# Side-chain replacements in a minibinder against BN4_10247

The target was BN4_10247, a nucleoid-associated protein from Pseudodesulfovibrio, possibly represented here by a single domain. Its site was a largely helical surface, rich in methionine and glutamine, formed by the two ends of the chain.

Target sequence: MKGMNEMIRQAQVMQRKMSEKQEELKETIVEASSGGGMVTIKATCGQEITEVAIEDSVMEAGDKDMLQDLILTATNEALKKSKEVMEKELSSLTGGLNIPGMF

Starting minibinder, 69 residues: SLSINEAWDLLRSKLDKLIKVLKKKVDDGDDDDDDDDDEDEDEDEDIADIARMFAQFMRDAARILRRAS

Nothing was tested at the bench, so every structure and every effect on binding is a model's prediction. The binder met the site with two helices. Each mutant was made from, and compared with, the best design so far, called the incumbent.

## N5Q and R12L

Together, N5Q and R12L increased predicted affinity, and this mutant became the incumbent. In the binder's first helix, Asn5 had hydrogen-bonded to the backbone of target Gly46, whereas Gln5 only grazed that region. Arg12 had hydrogen-bonded to target Gln22, while Leu12 lay against target Met18. Leucine suits a nonpolar methionine neighbour, but this comparison alone could not divide the credit.

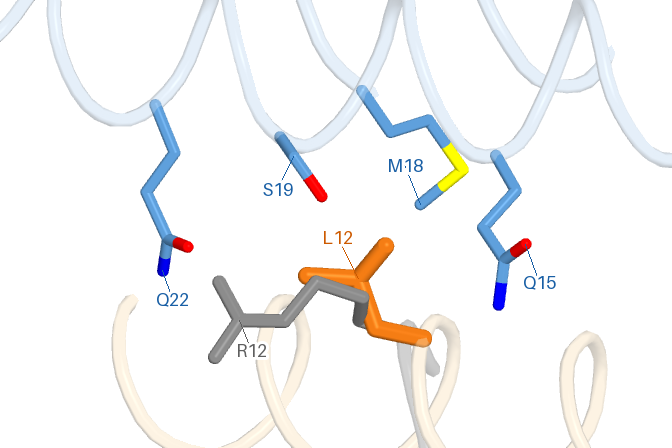
R12L beside target Gln15, Met18, Ser19 and Gln22, with the old side chain gray, the new one orange and target residues blue. Here and below, any dashes link polar atoms that lie close in one sampled model; the description keeps to bonds found in a majority of the models.

## A7I

With A7I in the first helix, the design ranked worse. Alanine and isoleucine both merely brushed target Leu90, so the added bulk bought no packing. Next door, binder Trp8 traded side-chain contact with target Met18 for a hydrogen bond to its backbone and gained target Met86. These shifts did not clearly explain the loss.

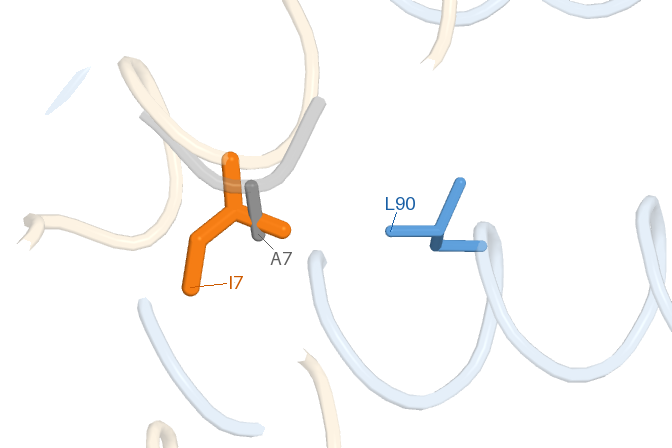
A7I beside target Leu90.

## Q5N

Reverting with Q5N left predicted affinity about the same, and the incumbent stayed. Either amide made only glancing contact around target Gly46, Gln47 and Met86. Because this mutant differed from the start only by R12L, it pointed to binder Leu12 as the source of the earlier gain.

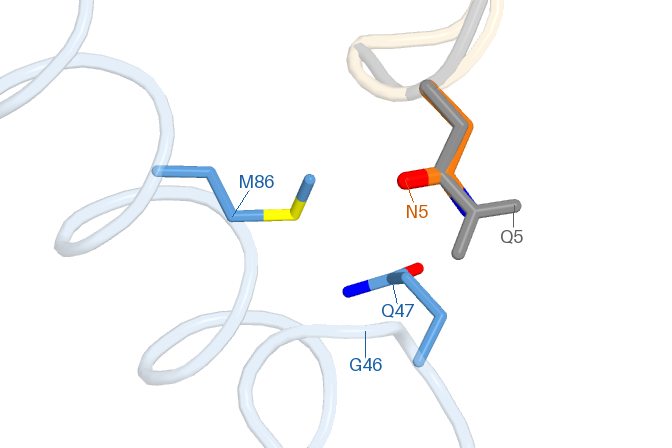
Q5N with target Gly46, Gln47 and Met86.

## Q5N and I19M

The pairing of Q5N with I19M ranked far worse. Since Q5N alone had made little difference, I19M was the likely cause. Binder Met19 met the same target residues as Ile19, namely Ala11, Gln12 and Gln15, so the contacts offered no explanation. Perhaps flexible methionine filled this part of the interface less snugly than branched isoleucine.

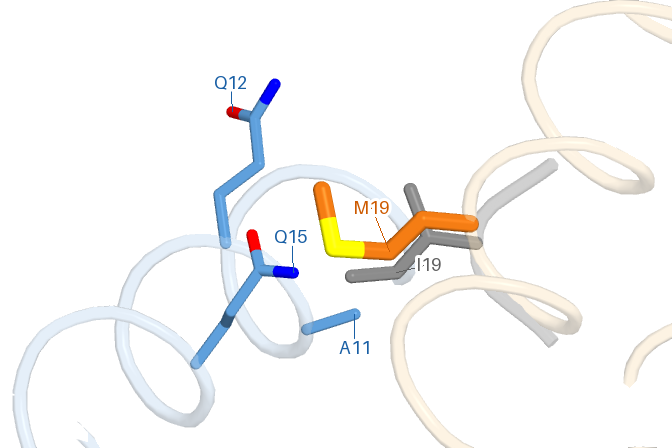
I19M with target Ala11, Gln12 and Gln15.

## I4R

Predicted affinity fell sharply with I4R. Near the start of the binder's first helix, Ile4 had rested against target Lys83, Met86 and Glu87; with arginine, the complex could not be modelled reliably. Although lysine and glutamate end in charges, their stems are nonpolar, and this patch probably favoured a hydrophobic partner over a long, charged one.

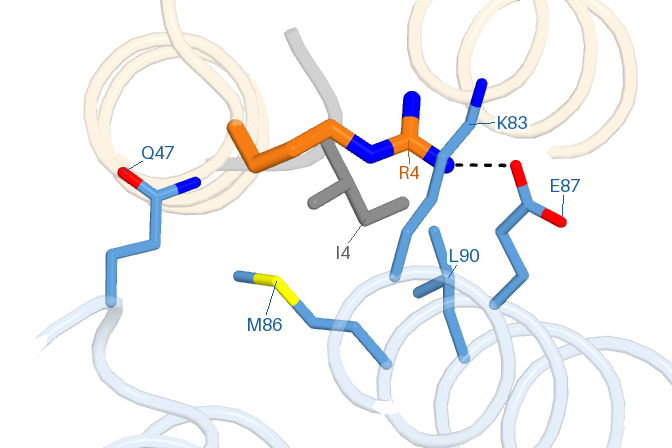
I4R among target Gln47, Lys83, Met86, Glu87 and Leu90.

## I47F

I47F, in the second helix, was expected neither to help nor to hurt. Binder Ile47 had made no consistent contact, while phenylalanine reached target Met1 and Met7. Aromatic rings often pair well with methionine, but these new contacts brought no evident advantage, and isoleucine was retained.

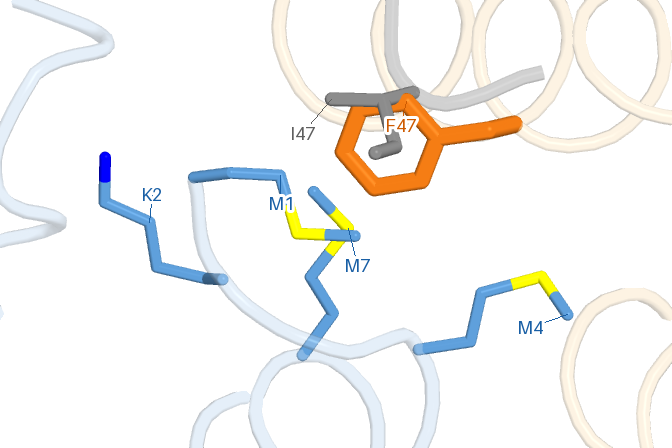
I47F near target Met1, Lys2, Met4 and Met7.

## A51H

The A51H mutant ranked better and took over as the incumbent. Ala51, in the binder's second helix, had no lasting contact with the target. Histidine reached target Met7, Gly101 and Met102 and hydrogen-bonded to the backbone of Pro100. A ring that can both pack and hydrogen-bond plausibly suited the target's C-terminal loop, which offered nonpolar side chains and accessible backbone.

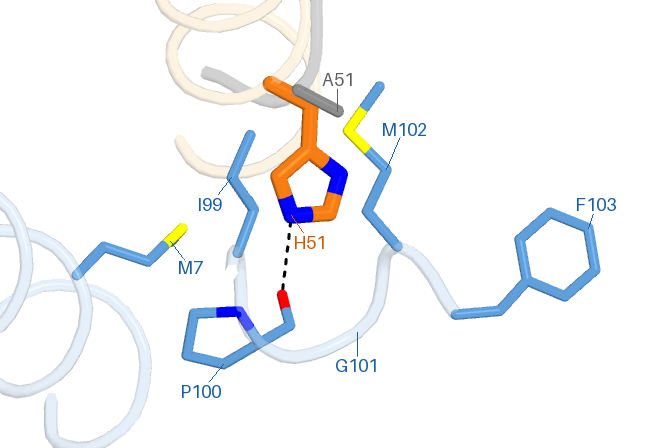
A51H with target Met7 and the stretch from Ile99 to Phe103.

## I50F

I50F decreased predicted affinity. In the second helix, binder Ile50 had touched target Met4 and Met7, but phenylalanine kept only Met7. Binder His51 and Phe54 also lost target Met7, and binder Glu43 lost its hydrogen bond to the backbone of target Met1. The larger ring may have displaced the target's N-terminal segment.

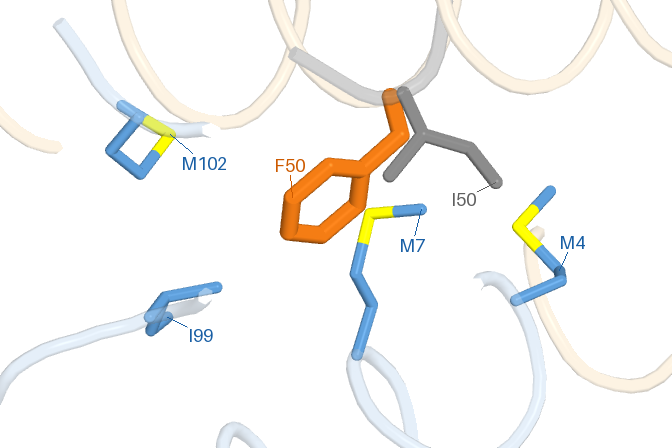
I50F with target Met4, Met7, Ile99 and Met102.

## L65M and S69A

Combining L65M and S69A left the ranking essentially unchanged, and neither was kept. Late in the second helix, binder Leu65 had contacted target Leu90 and Ser91, whereas methionine held only Leu90. The binder's last residue skimmed target Lys83 and Glu87 as either serine or alanine. Binder Phe54 also lost target Leu97, at no apparent net cost.

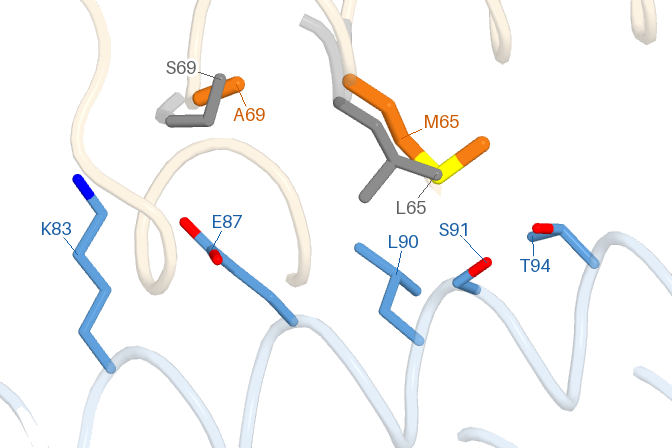
L65M and S69A with target Lys83, Glu87, Leu90, Ser91 and Thr94.

## I19L and L22Y

The replacements I19L and L22Y were together expected to hurt greatly. Binder Leu19 kept target Ala11, Gln12 and Gln15, and Tyr22, like the leucine before it, met target Ile8. Elsewhere, binder Lys23 lost target Ile8, and binder Gln5 lost its contacts with target Gly46 and Gln47. Altered side-chain shapes may have unsettled the first helix, but neither replacement could be singled out.

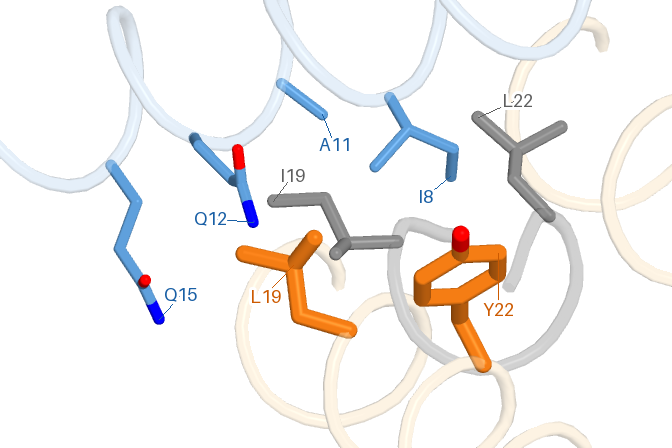
I19L and L22Y with target Ile8, Ala11, Gln12 and Gln15.

## I4A

I4A ranked far below the incumbent. Binder Ile4 had covered target Met86 and Glu87, while alanine reached only Met86, and binder Gln5 lost its hydrogen bond to the backbone of target Gly46. Taken with I4R, this suggested that the position needed nonpolar bulk, which neither a methyl group nor a charged chain supplied.

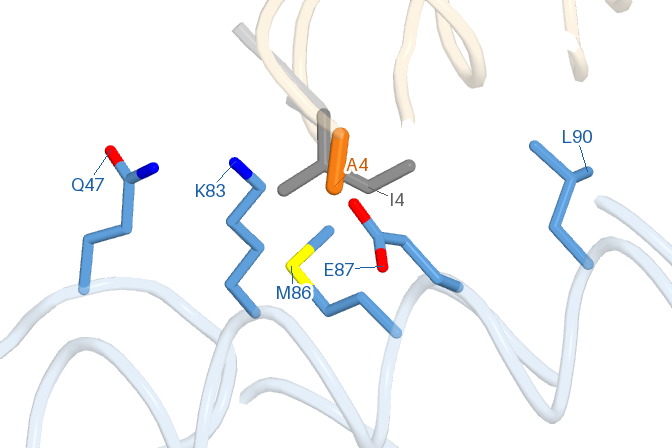
I4A among target Gln47, Lys83, Met86, Glu87 and Leu90.

## L22N

A large drop in predicted affinity followed L22N. Binder Leu22 had made a hydrophobic contact with target Ile8, and the asparagine mutant had no dependable docked arrangement. An amide facing isoleucine would give up water without finding a hydrogen-bonding partner, a likely reason for the penalty.

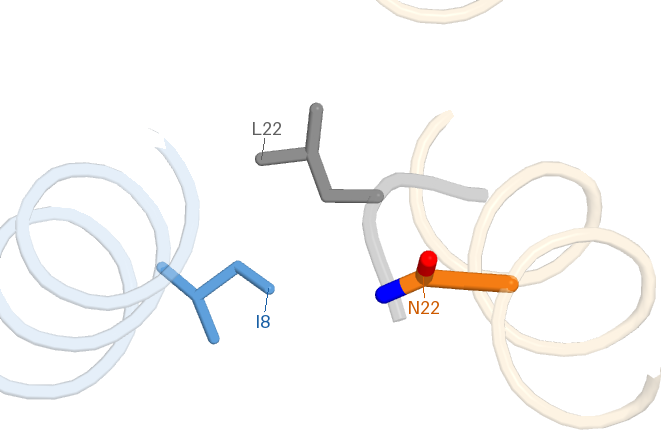
L22N, laid onto the incumbent's pose, beside target Ile8.

## L11V

L11V was expected to help, and the mutant became the incumbent. In the first helix, binder Leu11 had contacted target Leu90, while the smaller valine touched both Leu90 and Met18. Binder Leu65 gained target Glu87, although binder Gln5 and Trp8 lost hydrogen bonds to the target backbone and binder His51 lost target Met7. A shorter side chain may have let the nonpolar surfaces settle together more comfortably.

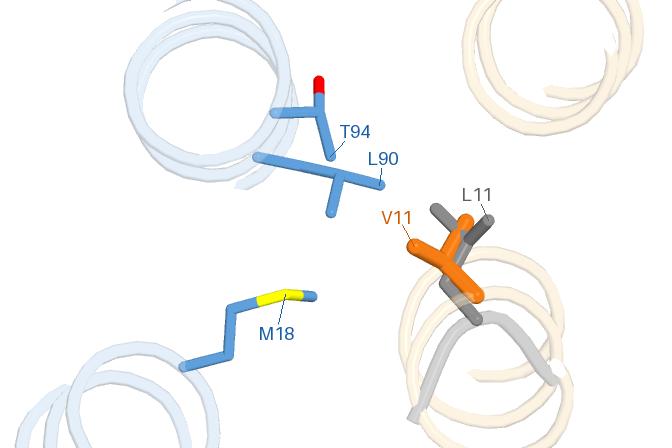
L11V with target Met18, Leu90 and Thr94.

## L15E and A61G

With L15E and A61G, the design ranked far worse. Binder Leu15 had lain against target Met14 and Gln15, and binder Ala61 against target Thr94; the mutant could not be placed with confidence. Glutamate risked burying a charge, while glycine removed a methyl group and tends to weaken helices. Either or both could have been responsible.

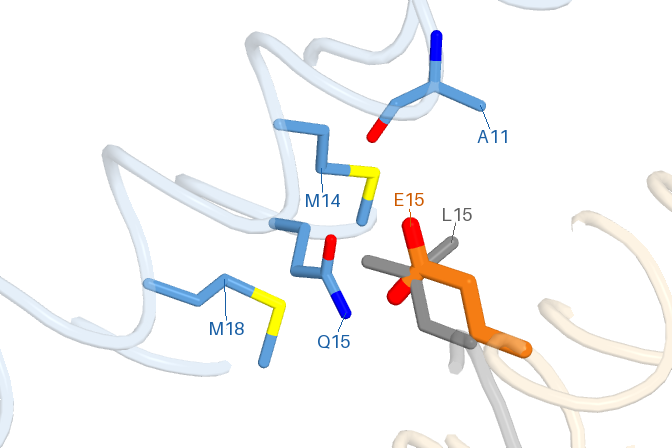
L15E, laid onto the incumbent's pose, with target Ala11, Met14, Gln15 and Met18.

## A68I

Predicted affinity held roughly steady with A68I, which was not adopted. At the end of the second helix, the backbone of binder Ala68 had hydrogen-bonded to target Lys83. Isoleucine instead leaned on target Glu87, while the backbone of binder Ser69 took over the bond to Lys83 and binder Leu65 moved from target Glu87 to Leu90. The contacts seemed to be redistributed without net benefit.

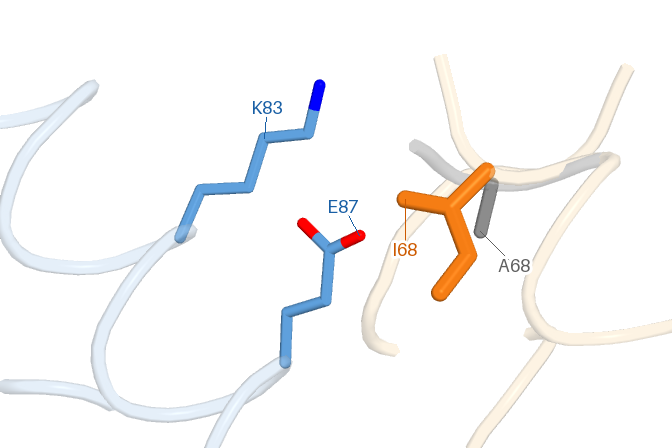
A68I with target Lys83 and Glu87.

## A61L

The replacement A61L was expected to hurt. Alanine and leucine both touched target Thr94 from the second helix. Binder His51 and Leu65 gained contacts, but binder Trp8 lost target Met86, binder Val11 lost target Leu90, and binder Ile47 lost target Met7. Extra bulk at a close approach may have levered other parts of the interface apart.

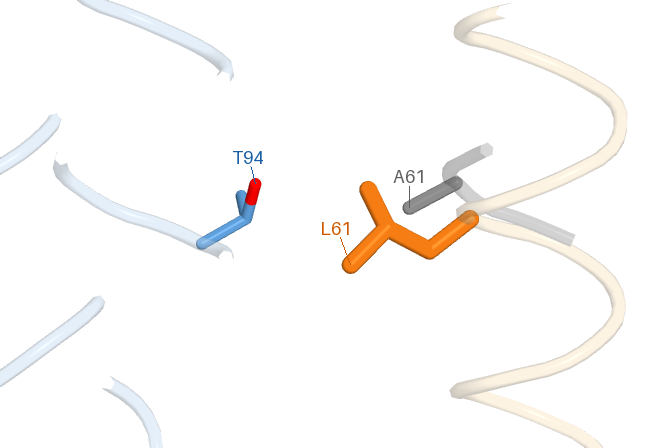
A61L beside target Thr94.

## G29D

G29D ranked level with the incumbent and was set aside. At the far end of the first helix, binder Gly29 had scarcely reached target Met1, and aspartate only brushed Met1 and Met4. The charge was probably tolerated because it could remain in solvent at the rim.

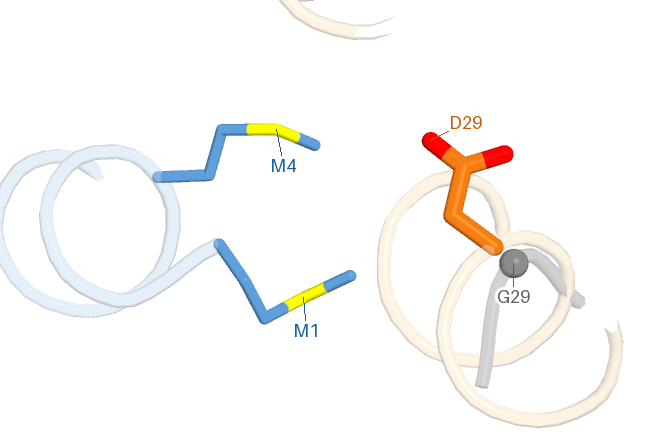
G29D near target Met1 and Met4.

## L2I and A48V

Together, L2I and A48V made no appreciable difference to predicted affinity, and neither was carried forward. Binder position 2, in the opening loop, and position 48, in the second helix, had no persistent target contact before or after. Binder Gln5 regained its hydrogen bond to target Gly46 and binder His51 regained target Met7, without evident benefit.

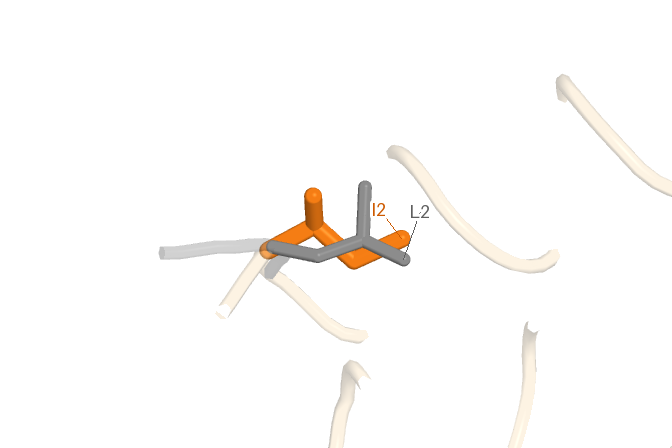
L2I, with no target residue close enough to be drawn.

## The resulting design

The best design carried N5Q, L11V, R12L and A51H. It ranked far better than the start, and its interface was predicted with confidence.

Final sequence: SLSIQEAWDLVLSKLDKLIKVLKKKVDDGDDDDDDDDDEDEDEDEDIADIHRMFAQFMRDAARILRRAS

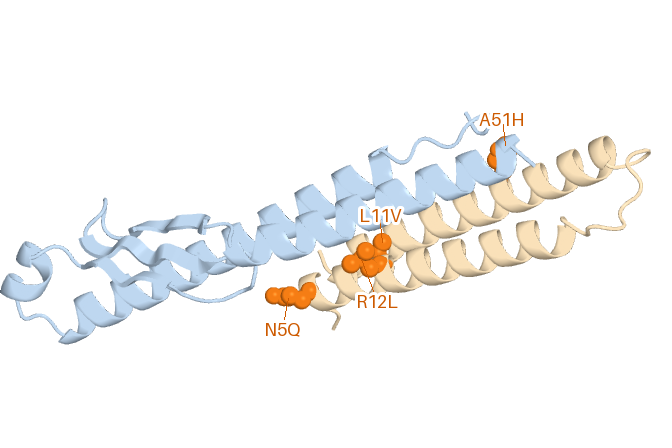
The whole final complex, with the target pale blue, the binder pale orange and side chains that differ from the start as orange spheres.

## What this target wants from a binder

The predictions favoured closely fitted nonpolar side chains along the binder's first helix: Ile4 against target Lys83, Met86 and Glu87; Val11 against target Met18 and Leu90; Leu12 against target Met18; Ile19 against target Ala11, Gln12 and Gln15; and Leu22 against target Ile8. Binder Leu15, facing target Met14, fitted this pattern but was never changed alone.

On the second helix, they favoured Ile50 against target Met4 and Met7, a histidine at 51 reaching the target's C-terminal loop, and a small alanine at 61 opposite target Thr94. Binder Trp8, Phe54 and Phe57 supplied aromatic packing, and binder Asp9 and Asp16 hydrogen-bonded to target Gln22 and Gln15, respectively, though none of these was varied.

The predictions argued against charge or lost bulk at binder position 4, a polar amide at 22, probably methionine at 19, and enlargement to isoleucine at 7, phenylalanine at 50 or leucine at 61. Binder positions 5, 29, 47 and 68 tolerated the replacements tried. Overall, the models favoured hydrophobic side chains of the appropriate size and shape, and added bulk alone was no guide to improvement.